# Shaping an antibody against an acyl-CoA thioester hydrolase

How does an antibody grip a surface made largely of charged side chains and exposed backbone? Water already suits such groups, so a binder must replace the hydrogen bonds it displaces. Our site on a Hyphomicrobiales acyl-CoA thioester hydrolase poses this problem.

Target sequence: MSGLVTFVGVAHPWMCDVMGHMNVRHYAAMFDDASFQLLGHIAGKIPDAGFGWADMRSTTEYKREVQAGDLLTIRSHVVKIGRSSLTFRQTMVGSLDGELRAVNETTTVHFDQVARRSMPLEPEMRVRAEQLLAE

Starting antibody Fv: VH: DVQLVESGGGLVQPGGSLRLSCTVSGITYRSNAITWVRQAPGKGLEYIGYITNSGSTRYADSVKGRFTISKDTSKNTVYLQMNSLRAEDTAVYYCARDRRALSALDLWGQGTLVTVSS VL: DIQMTQSPSTLSASVGDRVTITCQSSQNNNDDGSVSWYQQKPGKAPKLLIYWDKTLQSGVPSRFSGSGSGTEFTLTISSLQPDDFATYYCAGREFGKPITFGQGTKLEIK

This is the structural model for those sequences.
């Protein structure tokens, strides 16, 4: 299994429609939580008034329905390291069967919140991101 | 400390074959590649090809089809198999650690000389 | 692939001089593109000096600096030392793609 475990959770019945399938807004919320875990690991700190991450693009592919009661695991890995940006891929699987449910790929930018512009990744962020690169 | 040591250079006739080795010692980052670079006498540096930890390879057009890069992870060794050698392949061959986070070659071996001559 | 054109091919200078070496890339760098700089002494392997255009590699003296954007990149040595007489190469790269070297600049003692 490649990638850092960035989310573990349950598809509760209240997240699901009348057919028992998890609504897409909950996939988005779970991927967002996973991204916070990944970026926190890479940055070694959480965003503050001076820096943050600004998502530039996020794409989700839904491969298989998530049923009410399903146990879910997201693993995240880095696919590209730019001057100021990171692109990462997040894979949601069933925790018990390992079968793919959805894949998210997001490009985010290291962001100076005071100046309101991008800024280069710090050297330590590059080292930690490199350790999470997919082969 | 990480060190790279090339070996296997020597004299070979045109049309011949030679296999170079690059032995990696010390701790290697999981996502690093090994890149081969050559330097003809009195000339500049020329990229040849690379191999990633997963075994993916890329080659310069000048050697594509003639050179093959492989690895033996049990021996921490990367190989450059050179076939159909030509006089213009005469060079010092370096292996280098290709740090994807730096987008640069941060550690180089000492090089091994390959001479292709009748 | 990026092509890197380096100038001058040879540069003569004295100890204490400020020297500048220039590289032109064949295409505008974007967030993925980077320039790195290498020093090579006769009979030795190249040594990385600068990566991501201007970030100094660990252990490299602060008299070395990189700058540039777009298609033009420079290596500057602020006060030349005897140990700095060598050949210098720039290299261009997009993430995940092959590295491409400039032709080199031989820095000679005047």
């Amino acid at each position: 299994m490649s990638g850092l475990v960035t989310f573990v959770g349950v598809a509760h019945p209240w997240m699901c429609d009348v057919m028992g399938h998890m609504n897409v807004r909950h996939y988005a919320a779970m991927f967002d939580d996973a991204s916070f875990q990944l970026l926190g690991h890479i940055a070694g700190k959480i965003p503050d008034a001076g820096f943050g991450w600004a998502d530039m693009r996020s794409t989700t592919e839904y491969k298989r329905e998530v049923q009410a009661g399903d146990l879910l695991t997201i693993r995240s890995h880095v696919v590209k390291i730019g001057r100021s940006s990171l692109t990462f891929r997040q894979t949601m699987v069933g925790s018990l069967d390992g079968e793919l449910r959805a894949v998210n790929e997001t490009t985010t930018v290291h962001f100076d919140q005071v100046a309101r512009r991008s800024m280069p990744l710090e050297p330590e962020m590059r080292v930690r991101a490199e350790q999470l690169l997919a082969e | 400390d990480v060190q790279l040591v090339e070996s296997g250079g020597g004299l070979v006739q045109p049309g011949g074959s030679l296999r170079l080795s690059c032995t990696v010692s010390g701790i290697t980052y999981r996502s690093n590649a090994i890149t081969w670079v050559r330097q003809a006498p009195g000339k500049g540096l020329e990229y040849i090809g690379y191999i990633t930890n997963s075994g993916s390879t890329r080659y310069a057009d000048s050697v594509k089809g003639r050179f093959t890069i492989s690895k033996d992870t049990s021996k921490n060794t990367v190989y450059l198999q050179m076939n159909s050698l030509r006089a213009e392949d005469t060079a010092v061959y370096y292996c280098a650690r290709d740090r994807r986070a730096l987008s640069a070659l941060d550690l180089w071996g000492q090089g091994t000389l390959v001479t292709v001559s009748s | 692939d990026i092509q890197m054109t380096q100038s001058p091919s040879t540069l003569s200078a004295s100890v204490g001089d400020r020297v500048t070496i220039t590289c032109q890339s064949s295409q505008n760098n974007n967030d993925d593109g980077s320039v790195s700089w290498y020093q090579q002494k006769p009979g030795k392997a190249p040594k990385l000096l600068i990566y991501w255009d201007k970030t100094l590699q660990s252990g490299v003296p602060s008299r070395f600096s990189g700058s540039g954007s777009g298609t033009e990149f420079t290596l500057t040595i602020s006060s030349l030392q005897p140990d700095d007489f060598a050949t210098y190469y720039c290299a261009g790269r997009e993430f995940g793609k092959p590295i491409t070297f400039g032709q080199g600049t031989k820095l000679e003692i005047k």

All structures here are computer predictions, and every outcome is calculated from the modelled interface rather than measured. Numbering runs sequentially along each chain. Antibody residues are marked heavy or light; the rest are the target's.

Initially, the light chain faces a strand and loop bearing Lys80 and Arg83, while the heavy chain faces helical Glu130 and terminal Glu135.

## Methionine in place of heavy Asn53, arginine in place of heavy Ser103

How do these changes affect recognition of the target? Predicted recognition improves, and both enter the working design.

In CDR-H3, heavy Ser103 has no steady partner, whereas arginine hydrogen-bonds to the Ile81 backbone. In CDR-H2, methionine only grazes Glu135, against which asparagine packs. Heavy Ser54 loses its backbone bond to Glu135, and light Phe95 leaves Ile81. The new bond plausibly outweighs these losses, though neither change is tested alone.

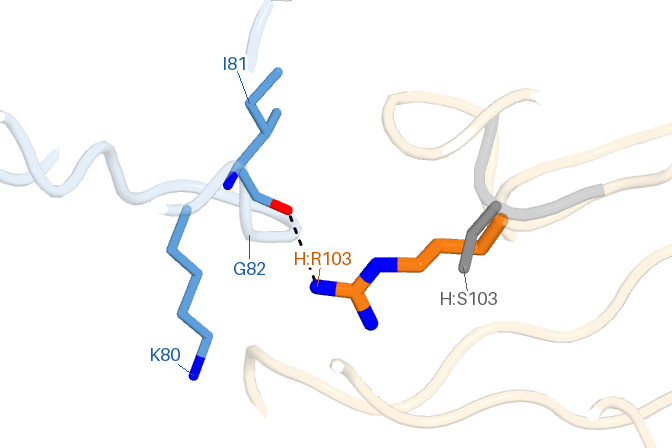
Arginine (orange) in place of heavy Ser103 (gray), with target Lys80, Ile81 and Gly82 in blue. These views use one predicted model apiece and draw its polar contacts as dashes; the description keeps to bonds found in a majority of the models.

## Asparagine in place of heavy Ser31

What does this change do to binding? It leaves predicted binding about the same, so serine stays.

This CDR-H1 serine already bonds to the Glu130 backbone. Asparagine adds packing there and a bond to the Gln131 backbone, but shedding water may cost what these contacts return.

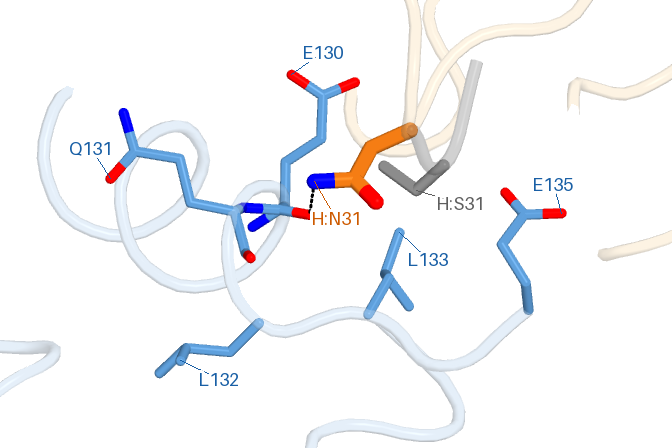
Asparagine in place of heavy Ser31, with target Glu130, Gln131 and Leu133.

## Leucine in place of light Asp31, glutamine in place of light Phe95

Suppose we introduce both: what happens? Computed binding decreases sharply, and we keep neither.

Light Asp31 in CDR-L1 hydrogen-bonds along the backbone of Arg83, Ser84 and Ser85, while light Phe95 in CDR-L3 rests against Lys80. The variant cannot be placed reliably. Leucine's side chain cannot hydrogen-bond, a likely cost, but glutamine may contribute too.

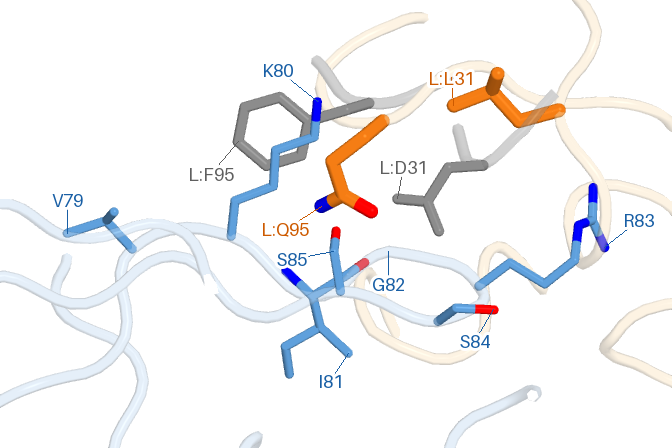
Leucine in place of light Asp31 and glutamine in place of light Phe95, overlaid on the earlier pose beside target Val79 through Ser85.

## Lysine in place of heavy Arg103

How does recognition respond to this change? It suffers badly in the prediction, so arginine stays.

Arginine bonds to the Ile81 backbone; with lysine, the antibody's placement becomes uncertain. Both are positive, suggesting that arginine's reach and flat array of hydrogen-bond donors matter beyond charge.

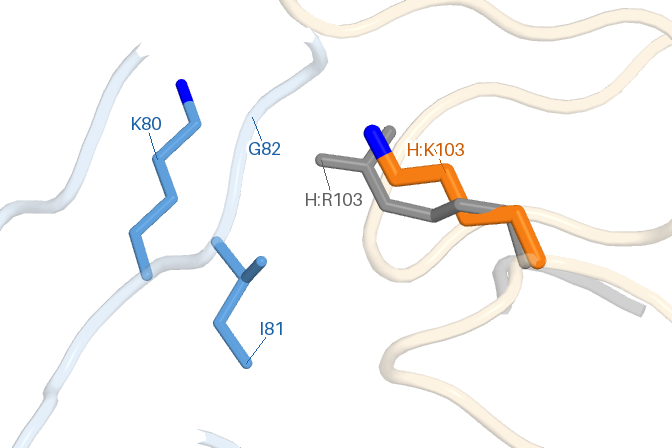
Lysine in place of heavy Arg103, with target Lys80, Ile81 and Gly82.

## Lysine in place of heavy Arg99

Can you say what lysine does here? It greatly impairs modelled binding and is dropped.

This CDR-H3 arginine lies against Glu130 and forms a salt bridge, whereas lysine scarcely reaches it. Heavy Ser31 and heavy Ala101 also lose their bonds to Glu130, so arginine may steady the whole cluster.

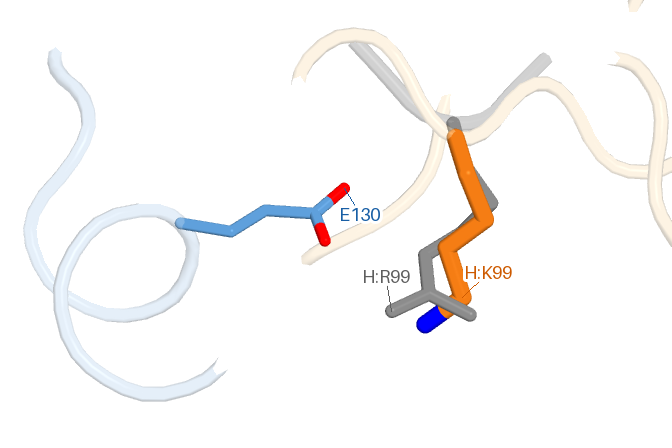
Lysine in place of heavy Arg99, with target Glu130.

## Serine in place of heavy Thr52, histidine in place of light Trp52

If we make these changes, where does binding go? It is predicted to fall steeply, and both are discarded.

Heavy Thr52 bonds to Glu135, and light Trp52 in CDR-L2 covers Gly82, Arg83 and Arg126. No dependable arrangement emerges for the variant. Histidine may be too small for that patch, though serine's share is unknown.

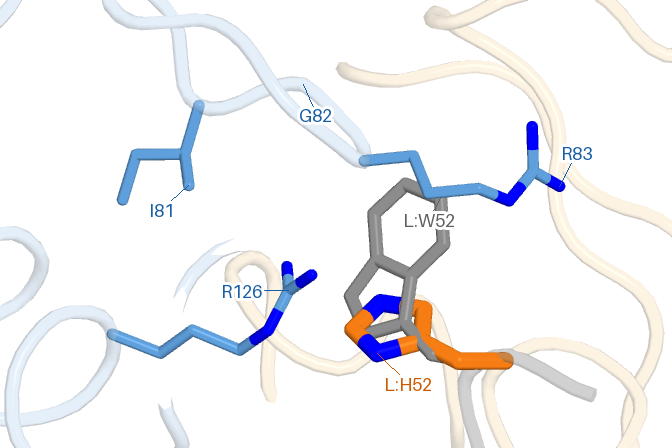
Histidine in place of light Trp52, with target Gly82, Arg83 and Arg126.

## Tryptophan in place of light Phe95

What is this ring's effect on recognition? Computed recognition improves, and tryptophan joins the working design.

Phenylalanine contacts only Lys80. Tryptophan spreads across Val79, Lys80, Ile81 and Leu133 and hydrogen-bonds to the Val79 backbone, while heavy Ala101 gains contact with Ile81. A broad ring carrying an NH seems suited to nonpolar surface edged by exposed backbone.

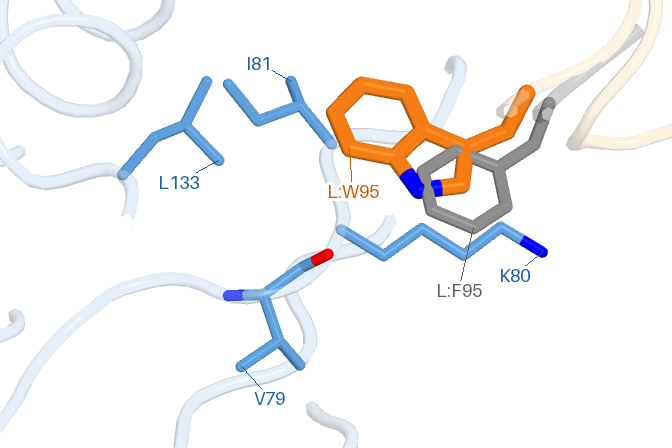
Tryptophan in place of light Phe95, with target Val79, Lys80, Ile81 and Leu133.

## Leucine in place of heavy Asp98

What does this CDR-H3 change do? It impairs predicted binding, so aspartate remains.

Neither residue steadily touches the target, and heavy Arg100 even gains packing against Leu133, so the contacts do not explain the result. Perhaps aspartate supports the loop's shape.

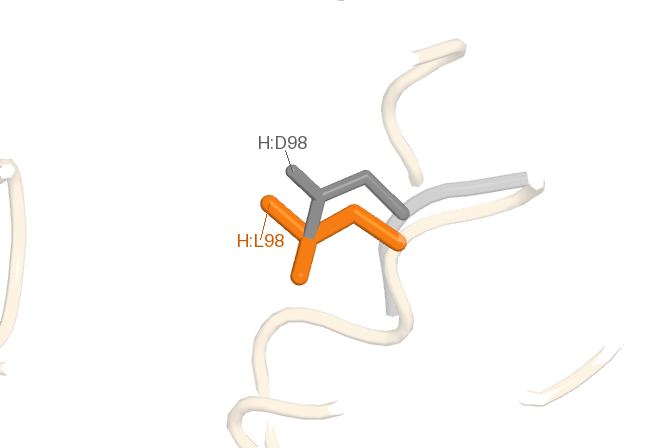
Leucine in place of heavy Asp98, with no target residue near enough to draw.

## Aspartate in place of heavy Ser54, leucine in place of heavy Ala101

What happens when we introduce this pair? Expected binding decreases greatly, and neither is kept.

Heavy Ser54 touches Glu135, while heavy Ala101 nestles among Ile81, Arg126 and Glu130. The variant's position is unresolved. Aspartate could repel Glu135, leucine could crowd its neighbours, or both.

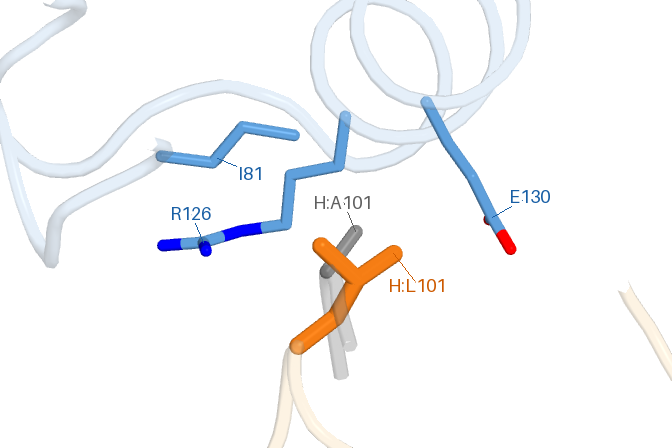
Leucine in place of heavy Ala101, with target Ile81, Arg126 and Glu130.

## Tyrosines in place of light Asp32 and light Trp52

How does recognition fare with these tyrosines? Modelled recognition suffers severely, and the working design stands.

Light Tyr32 trades the Lys80 salt bridge for packing along Lys80 through Gly82 and a bond to Ser85. Light Tyr52 keeps Arg126 but loses Gly82 and Arg83. Heavy Ala101 loses packing too, and heavy Arg100 its backbone bond to Glu130. The new contacts apparently cannot compensate.

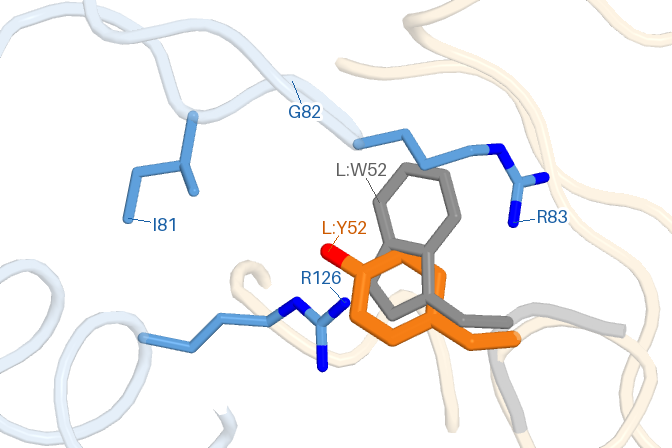
Tyrosine in place of light Trp52, with target Gly82, Arg83 and Arg126.

## Arginine in place of heavy Tyr29, phenylalanine in place of heavy Arg103

What do these changes do together? They strongly impair computed binding and are set aside.

Heavy Arg29 exchanges tyrosine's contact with Gln131 for a Glu130 salt bridge. Heavy Phe103 merely brushes Ile81, without the backbone bond. Heavy Ala101 also leaves Ile81, and light Trp52 leaves Gly82. Given the earlier lysine trial, losing heavy Arg103 is a plausible cause.

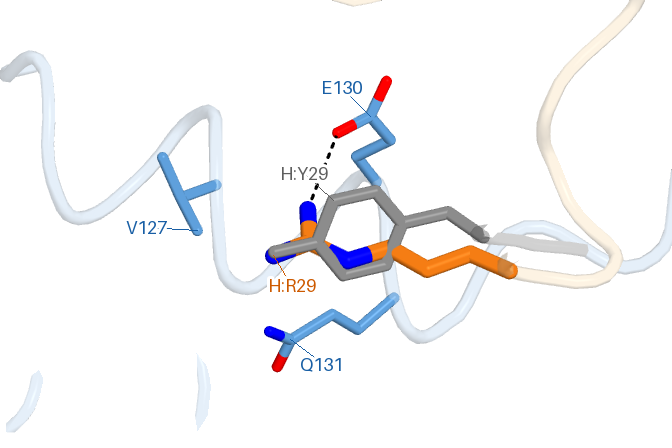
Arginine in place of heavy Tyr29, with target Val127, Glu130 and Gln131.

## Lysine in place of light Asn29, phenylalanine in place of light Gly33

Suppose we alter CDR-L1 this way: what follows? Predicted binding increases, and both changes join the working design.

Asparagine hardly meets Arg83, whereas lysine packs against it despite their like charges. Phenylalanine preserves glycine's backbone bond to Arg83. Added packing or a stiffer loop might help, but this trial cannot separate them. Heavy Ala101 gains a backbone bond to Arg126, while heavy Arg100 loses one to Glu130.

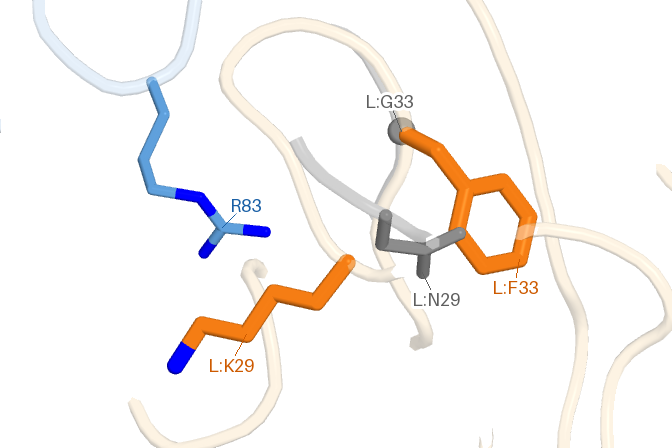
Lysine in place of light Asn29 and phenylalanine in place of light Gly33, with target Arg83.

## Glutamine in place of heavy Arg100

How does removing this charge affect recognition? Predicted recognition looks essentially the same, and arginine stays.

The Glu135 salt bridge disappears, and glutamine finds no lasting partner. Heavy Ser31 loses its Glu130 bond, and heavy Arg99 and heavy Ala101 lose some packing. The contacts leave this tolerance unexplained.

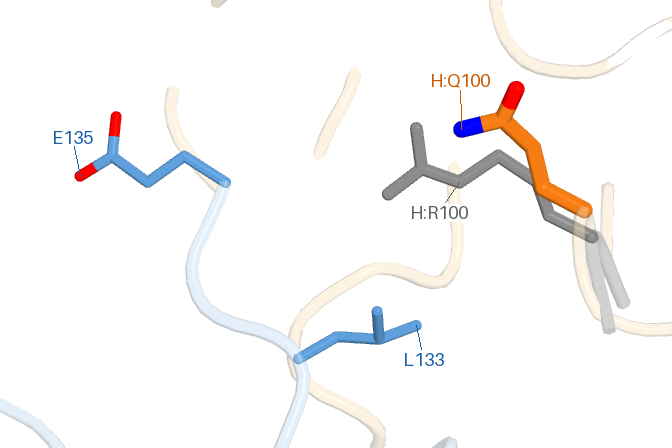
Glutamine in place of heavy Arg100, with target Leu133 and Glu135.

## Serine in place of heavy Arg99

What does serine do to binding here? It is expected to impair it, so arginine remains.

A hydrogen bond to Glu130 replaces the packing and salt bridge. That remaining link may explain why serine costs less than lysine.

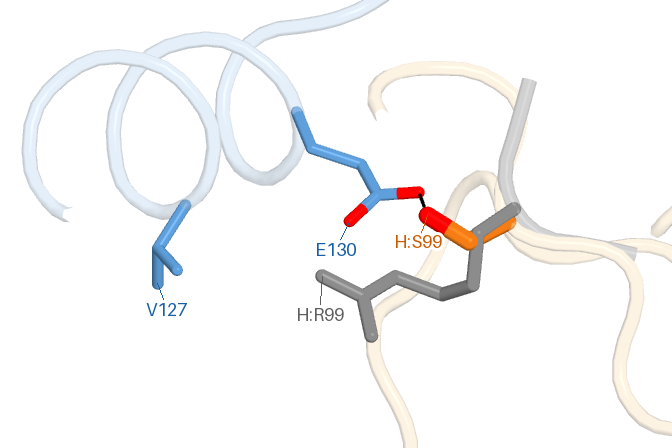
Serine in place of heavy Arg99, with target Val127 and Glu130.

## What this target wants

The best design carries heavy Met53 and Arg103 with light Lys29, Phe33 and Trp95. It is predicted to bind far better than the start, through a confidently modelled interface.

Final sequence: VH: DVQLVESGGGLVQPGGSLRLSCTVSGITYRSNAITWVRQAPGKGLEYIGYITMSGSTRYADSVKGRFTISKDTSKNTVYLQMNSLRAEDTAVYYCARDRRALRALDLWGQGTLVTVSS VL: DIQMTQSPSTLSASVGDRVTITCQSSQNKNDDFSVSWYQQKPGKAPKLLIYWDKTLQSGVPSRFSGSGSGTEFTLTISSLQPDDFATYYCAGREWGKPITFGQGTKLEIK

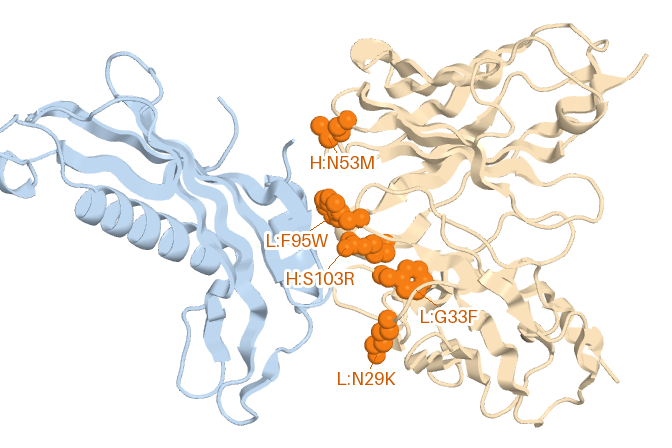
The final complex, with the target pale blue, the antibody pale orange and changed side chains as orange spheres.

The predictions favor arginine at heavy 99 for Glu130, arginine at heavy 103 for the Ile81 backbone, and tryptophan at light 95 for packing and hydrogen bonding around Val79. Paired trials suggest, less firmly, keeping aspartates at light 31 and 32 for the Arg83 loop and Lys80, tryptophan at light 52, and a small residue at heavy 101. Light Lys29 and Phe33 are favored together, while the salt bridge to Glu135 appears dispensable.

The predictions discourage substituting lysine for either key arginine, or assuming that a residue without target contacts, such as heavy Asp98, is free to change.